User: The target is the phosphocarrier protein HPr: MKTVEYTIQDPVGIHARPASKLVQALSKFKSKIILEFDGKTANAKSIINLMSLGVTGGSKVTFKIEGEDEEELSNSILQILGDFGL

The starting binder is a nanobody: QVQLQESGGGLVQPGGSLRLSCAASGFSENIFLYSWVRQAPGEGREWVSSILVDDDPPYYDDSVKGRFTIARDNVKNTLYLLMDSLKSDDTAVYYCTTLTETDDGDHGEFVWGQGTQVTVSS

Predicted structure:
Amino acid sequence: MKTVEYTIQDPVGIHARPASKLVQALSKFKSKIILEFDGKTANAKSIINLMSLGVTGGSKVTFKIEGEDEEELSNSILQILGDFGL
Amino acid sequence: QVQLQESGGGLVQPGGSLRLSCAASGFSENIFLYSWVRQAPGEGREWVSSILVDDDPPYYDDSVKGRFTIARDNVKNTLYLLMDSLKSDDTAVYYCTTLTETDDGDHGEFVWGQGTQVTVSS
């Protein structure tokens, strides 16, 4: 399992359009991806689950990544987040 | 406000196929994501598949890849889920949902259908 901490750069937080692009990008990986924020967790490949967290701008979140491609995703996830302005 | 109505559910045997439909009535200009979500008895809602209106390819939960196909018909305002090789684990109520941008652009709203039951049993 790989753990990646990240501070959300978008001042609005994880909102609908960037969230949809993020989920689509993460869905290409085989690993399970759990996003943790403020004591709550969400499946980061589920747009419904992800949006329910209500992550605000400047929030510190934790990605927990486990699977066959966990190393590849853990090395890529910061770039993926940056590409969508998160 | 858009309203969504699912249909096409039913009882099928393992290995069978179904096509679910979601008819959209009313109007929303700001829909950018169409999704299928399912809920089995005693479980939370599980995302199944989505399609973005920006011509991006559809994407699927790993449990249904290669078996399910999401499609949208813009002329009929209808979303489809073609389900093949059905398994007992696919038994659930299937919901169609849309995600829209609000005018202020800082969050989206989900609109949900009433659901259609799919039961996979011998």

Where do they meet?

Reply: The nanobody covers two largely helical stretches of HPr. One carries A16 and the positively charged R17 and K21, the other the hydrophobic I47, I48 and M51. Numbering is sequential along each chain, not by an antibody scheme. All structures and outcomes here are computed, not measured. Each step starts from the parent sequence, the best design so far.

User: Label the F32L, G108S variant as a gain, a loss or neutral for predicted binding.

Reply: A gain, and both changes are kept. In CDR1, L32 rests against target A16 and R17 as phenylalanine does, with less bulk. In CDR3, S108 adds a glancing contact with target M51. Binder E101 gains a hydrogen bond to target H15, and binder L52 reaches target K21. The loops may settle more snugly, though neither change is tested alone.

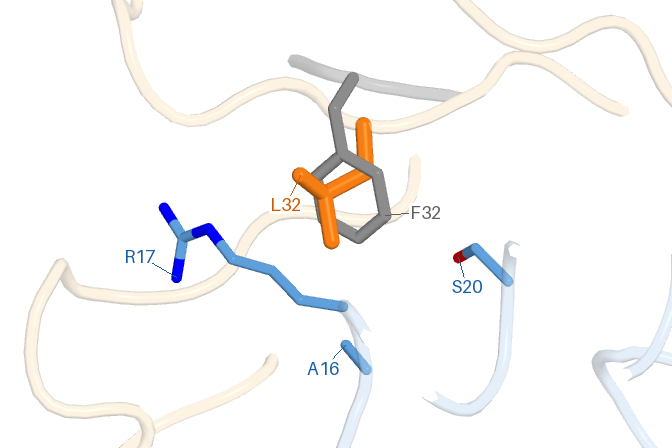
F32L near target A16, R17 and S20, with the old side chain gray, the new one orange and target residues blue. These views use one predicted model apiece and draw its polar contacts as dashes; some don't hold up in repeat predictions, and the text doesn't count them.

User: Does predicted binding rise after L32V and E101Y?

Reply: No, it falls sharply, leaving no reliable pose. In the parent sequence, E101 of CDR3 forms a salt bridge with target R17 and hydrogen bonds with target H15 and the backbone of A16 and R17. A bulky, neutral tyrosine probably cannot replace that carboxylate, although L32V may contribute.

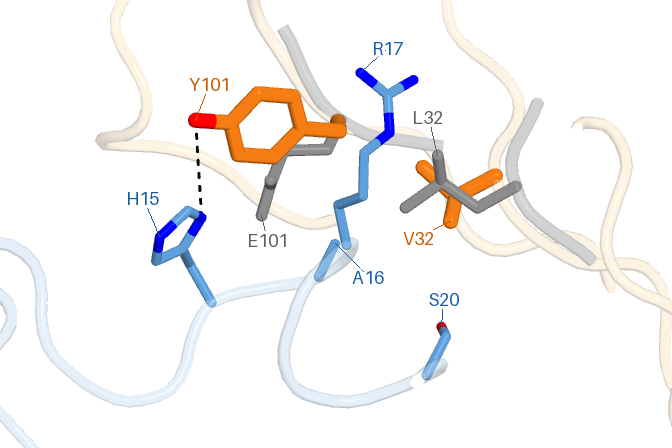
E101Y and L32V beside target H15, A16, R17 and S20.

User: What do D55G and L99G do to affinity?

Reply: They greatly reduce predicted affinity, and the binder's placement becomes uncertain. D55 in CDR2 has no stable partner, whereas L99 in CDR3 lies against target A16 and I47, bridging both stretches. Glycine removes that hydrophobic bridge, and either glycine could also loosen its loop.

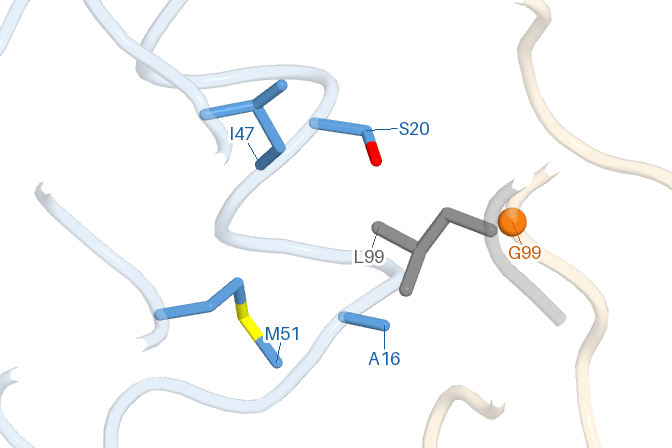
L99G near target A16, S20, I47 and M51, with the variant overlaid on the parent's pose.

User: In short, what is the expected effect of N30Q and D55T?

Reply: They are expected to diminish binding. Position 30 in CDR1 only grazes target R17 either way, and T55 just brushes target K21 and Q24. Despite some new packing elsewhere, binder L33 leaves target S20, and binder E101 loses its packing against target H15 and its bond to the A16 backbone. The cost may therefore be indirect.

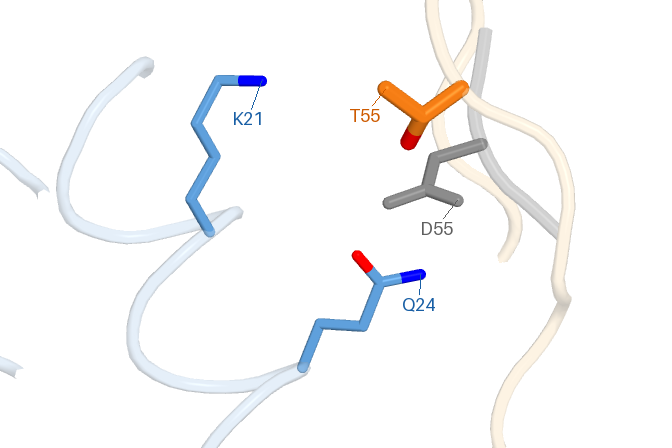
D55T beside target K21 and Q24.

User: Is L32D with L99I a gain, a loss or neutral?

Reply: A predicted loss. D32 gives up leucine's contacts with target A16 and R17, forming no steady salt bridge in return. I99 meets target M51 instead of A16 and I47. Both changes withdraw nonpolar cover from A16, which plausibly explains the decline.

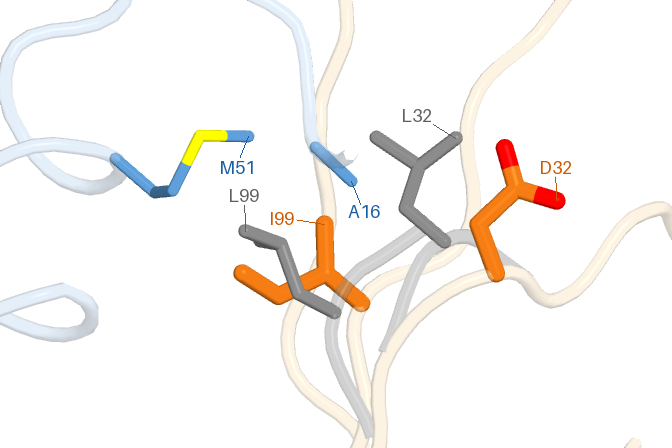
L99I and L32D near target A16 and M51, with the old binder overlaid on the new pose.

User: Determine whether binding rises after S50D and G105P.

Reply: No, predicted binding falls steeply, with no dependable pose. S50 in CDR2 lightly touches target I47, so aspartate may bury a charge beside a hydrophobic surface. G105 in CDR3 skims target V12 and H15, and proline could forbid the backbone shape needed there.

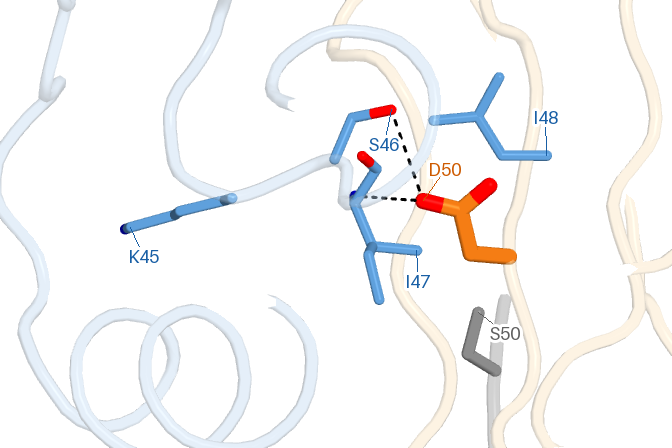
S50D beside target K45, S46, I47 and I48.

User: How do L33F and L99I affect affinity?

Reply: They reduce modelled affinity severely, and no convincing complex emerges. In the parent sequence, L33 of CDR1 contacts target S20 and I47, and binder L99 also leans on I47. A larger ring and a side chain branched nearer the backbone may crowd this shared space.

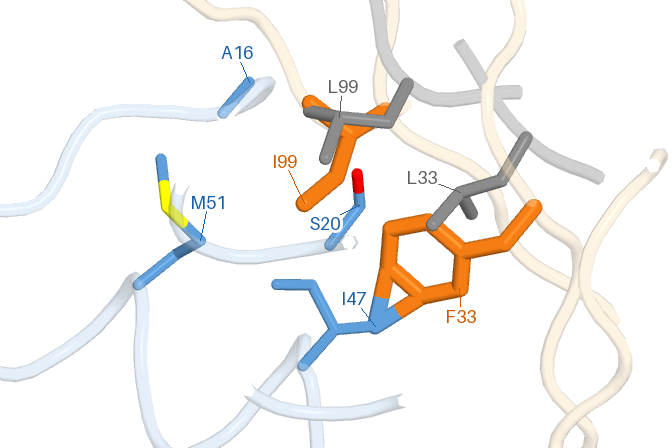
L99I and L33F near target A16, S20, I47 and M51.

User: What effect should I expect from T100S and D106R?

Reply: They are expected to enhance binding, and both CDR3 changes join the parent sequence. S100 drops threonine's faint contact with target A16, while R106 just reaches target V12, where aspartate has no steady contact. Such small differences do not explain the gain.

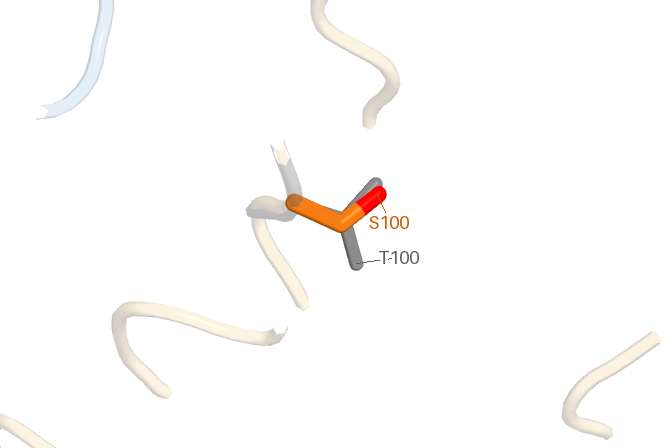
T100S, with no target residue close enough to draw.

User: How would you label L33A with L52F: gain, loss or neutral?

Reply: A predicted gain, and both carry forward. A33 gives up target S20 and I47, but F52 in CDR2 now covers target S20, V23, Q24 and I47, where leucine meets only K21 and Q24. Shrinking one side chain plausibly makes room for the other's ring, though the two are not tested apart. Binder S35 and W47 also take up contact with target I48 as binder W112 loses it, and binder P57 loses a backbone hydrogen bond to target Q24.

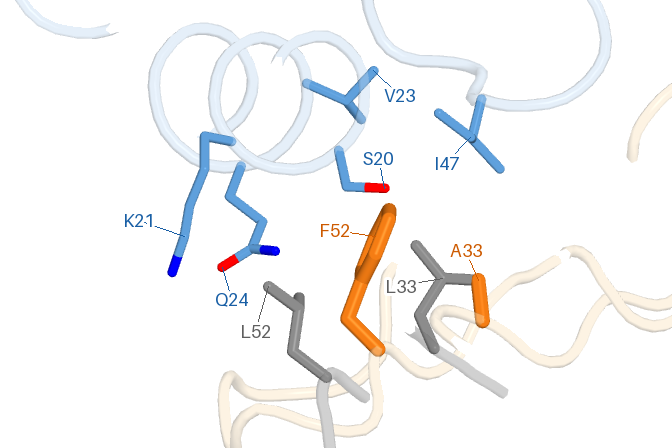
L52F and L33A beside target S20, K21, V23, Q24 and I47.

User: Does binding rise after P57A?

Reply: Yes, it is predicted to rise, and A57 is kept. Neither residue at this CDR2 position holds a steady target contact, but nearby binder D55 gains a hydrogen bond to target Q24. Removing proline's backbone constraint may let the loop turn toward that helix.

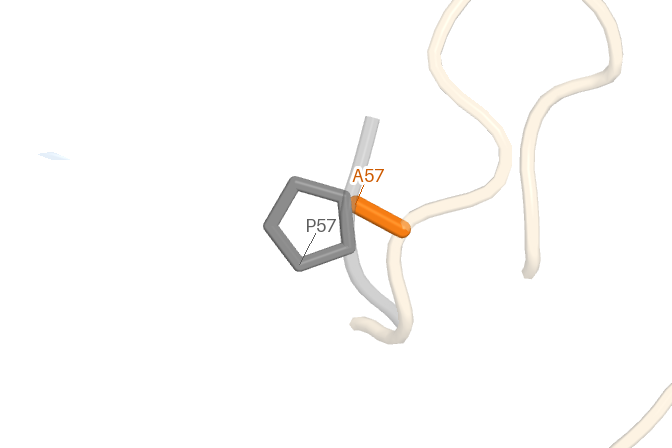
P57A, with no target residue within drawing range.

User: What do Y34M and G105T do to affinity?

Reply: They leave predicted affinity about the same, so the parent sequence stands. Position 34 in CDR1 has no stable target partner either way. T105 loses glycine's backbone hydrogen bond to target H15, and binder T102 loses its own to target R17. New packing of binder R106 against H15 may compensate.

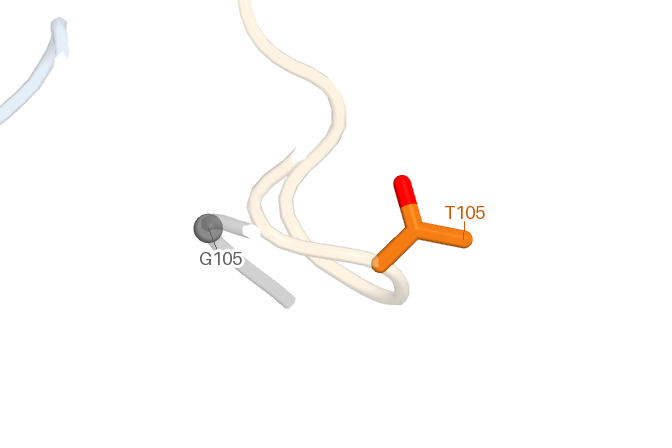
G105T, with the old binder overlaid on the new pose and no target residue near enough to draw.

User: Briefly, what is the expected effect of N30D and E101F?

Reply: They are expected to diminish binding greatly. F101 still lies against target A16 and R17, but glutamate's salt bridge and hydrogen bonds vanish. Binder T102 and D103 also release R17, and D30 makes no lasting contact. Nonpolar packing appears to be a poor substitute for this polar network.

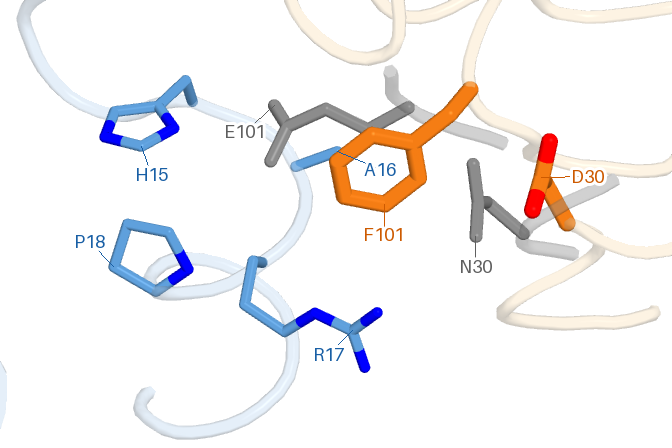
E101F and N30D near target H15, A16, R17 and P18.

User: Label L99I with T102I as gain, loss or neutral.

Reply: A loss in predicted binding. I99 keeps target I47 but trades A16 and M51 for I48. I102 loses the backbone hydrogen bond to target R17, and binder E101 and D103 each lose a bond to that arginine too. Every variant containing I99 fares worse, suggesting that leucine's shape matters, although each carries a second change.

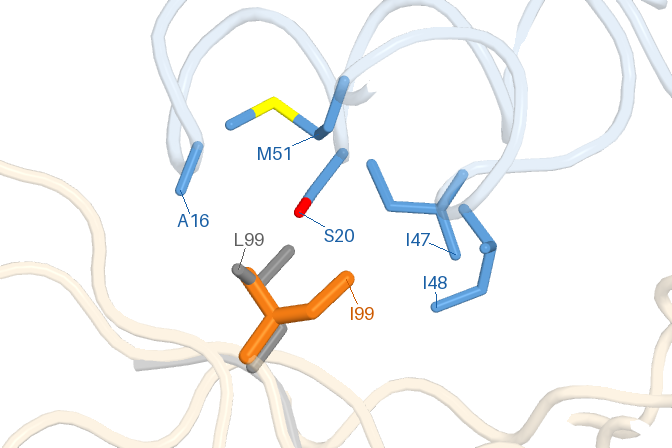
L99I among target A16, S20, I47, I48 and M51.

User: Determine whether binding rises after N30D and L32V.

Reply: No, predicted binding stays roughly flat, and neither is kept. V32 preserves the contacts with target A16 and R17, and D30 merely grazes R17. Bonds from binder D55 to target Q24 and binder D103 to R17 disappear at little apparent cost. This tolerance points to replacing E101 as the likely cause of the large losses with E101Y and E101F.

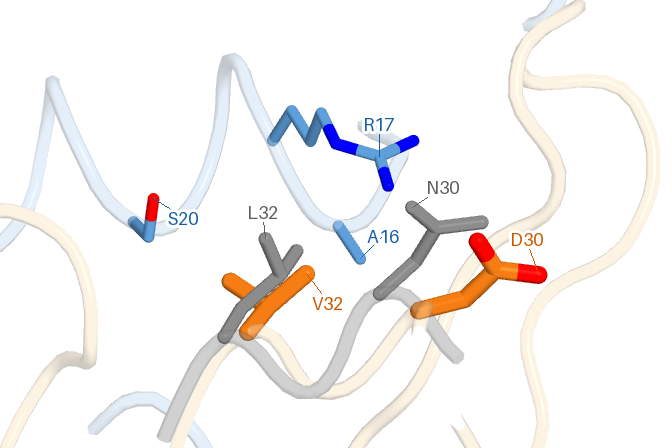
L32V and N30D beside target A16, R17 and S20.

User: What happens to affinity with L99Y and F110W?

Reply: Computed affinity drops sharply, and the binder has no trustworthy placement. In the parent's CDR3, L99 fits against target A16, I47 and M51, and F110 against I48 and M51. Enlarging both probably overfills this hydrophobic patch, and tyrosine may also bury a hydroxyl.

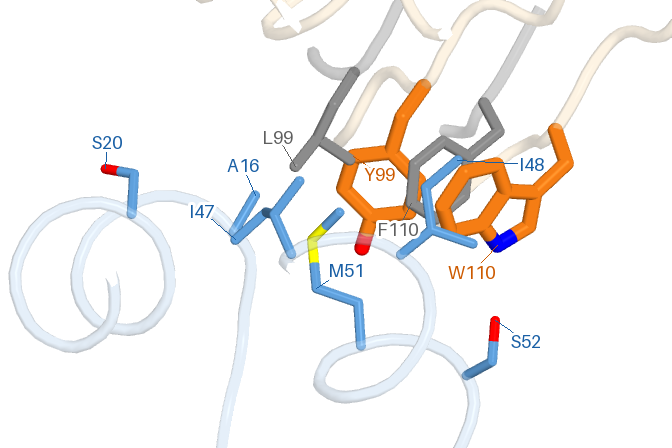
L99Y and F110W near target A16, I47, I48 and M51.

User: What is expected of L32V with E109T?

Reply: Essentially no effect on predicted binding, so the parent sequence stays. V32 holds target A16 but here loses R17, while position 109 in CDR3 has no steady contact before or after. Binder D55 touches target Q24 without its hydrogen bond. Again, a smaller aliphatic residue seems acceptable at 32.

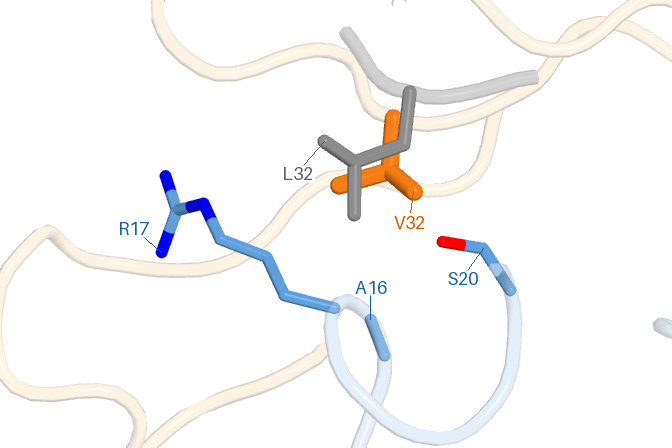
L32V beside target A16, R17 and S20.

User: Is D54E with S108G a gain, a loss or neutral?

Reply: A large predicted loss. E54 in CDR2 keeps the salt bridge to target K21 but loses the hydrogen bond to Q24, and G108 no longer brushes target H15. Also lost are the contacts of binder W47, D55 and E101 that respectively pack against target I48 and hydrogen bond to Q24 and H15. The longer acid, the more flexible glycine or both may shift the fit.

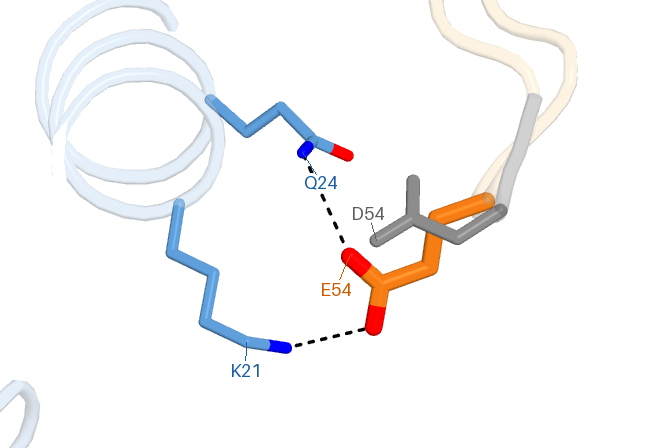
D54E beside target K21 and Q24.

User: Does binding rise after N30D and G105T?

Reply: No, it stays about level in the predictions, and neither is adopted. D30 forms a salt bridge with target R17, while binder R106 pairs with target D10 and rests on H15. However, binder positions 105 and 102 lose their backbone hydrogen bonds to H15 and R17. These effects may cancel, and charge pairs at an interface's edge often add little.

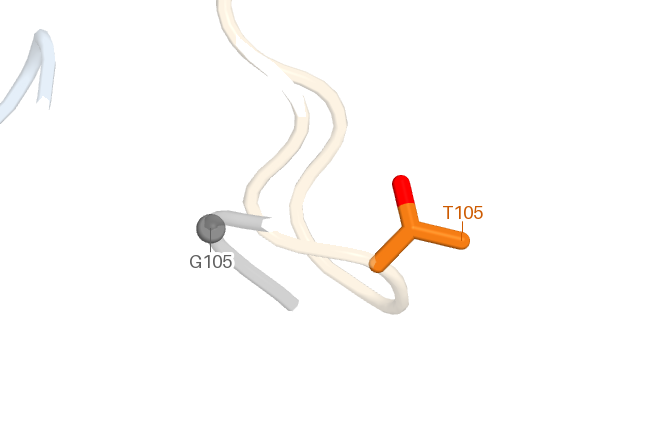
G105T, with the old binder superimposed on the new pose and no target residue in drawing range.

User: Which design is best overall?

Reply: It carries F32L, L33A, L52F, P57A, T100S, D106R and G108S, and is predicted to bind far better than the start, with a confidently modelled interface: QVQLQESGGGLVQPGGSLRLSCAASGFSENILAYSWVRQAPGEGREWVSSIFVDDDAPYYDDSVKGRFTIARDNVKNTLYLLMDSLKSDDTAVYYCTTLSETDDGRHSEFVWGQGTQVTVSS

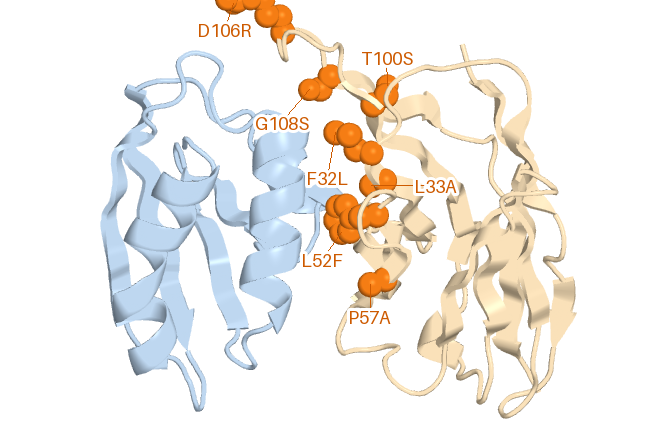
The final complex, with HPr pale blue, the nanobody pale orange and side chains that differ from the start as orange spheres.

User: What does this target want from a binder?

Reply: The predictions favor a polar anchor beside closely fitted hydrophobic packing. The anchor is binder E101, whose carboxylate suits target H15, R17 and the nearby backbone. For packing, they favor leucine at binder 99, spanning target A16, I47 and M51, with F110, V37 and W47 around target I48. An aromatic residue at binder 52, paired with a small one at 33, covers target S20, V23, Q24 and I47.

Around that core, they favor a modest aliphatic side chain at binder 32, aspartate at 54 facing target K21 and Q24, alanine over proline at 57, and possibly serine at 108. Binder positions 34 and 109 appear tolerant.

They disfavor aromatics at 101, shrinking, enlarging or rebranching 99, acids at 32 or 50, and proline at 105. Most of these preferences are inferred from paired changes, since only P57A is tested alone.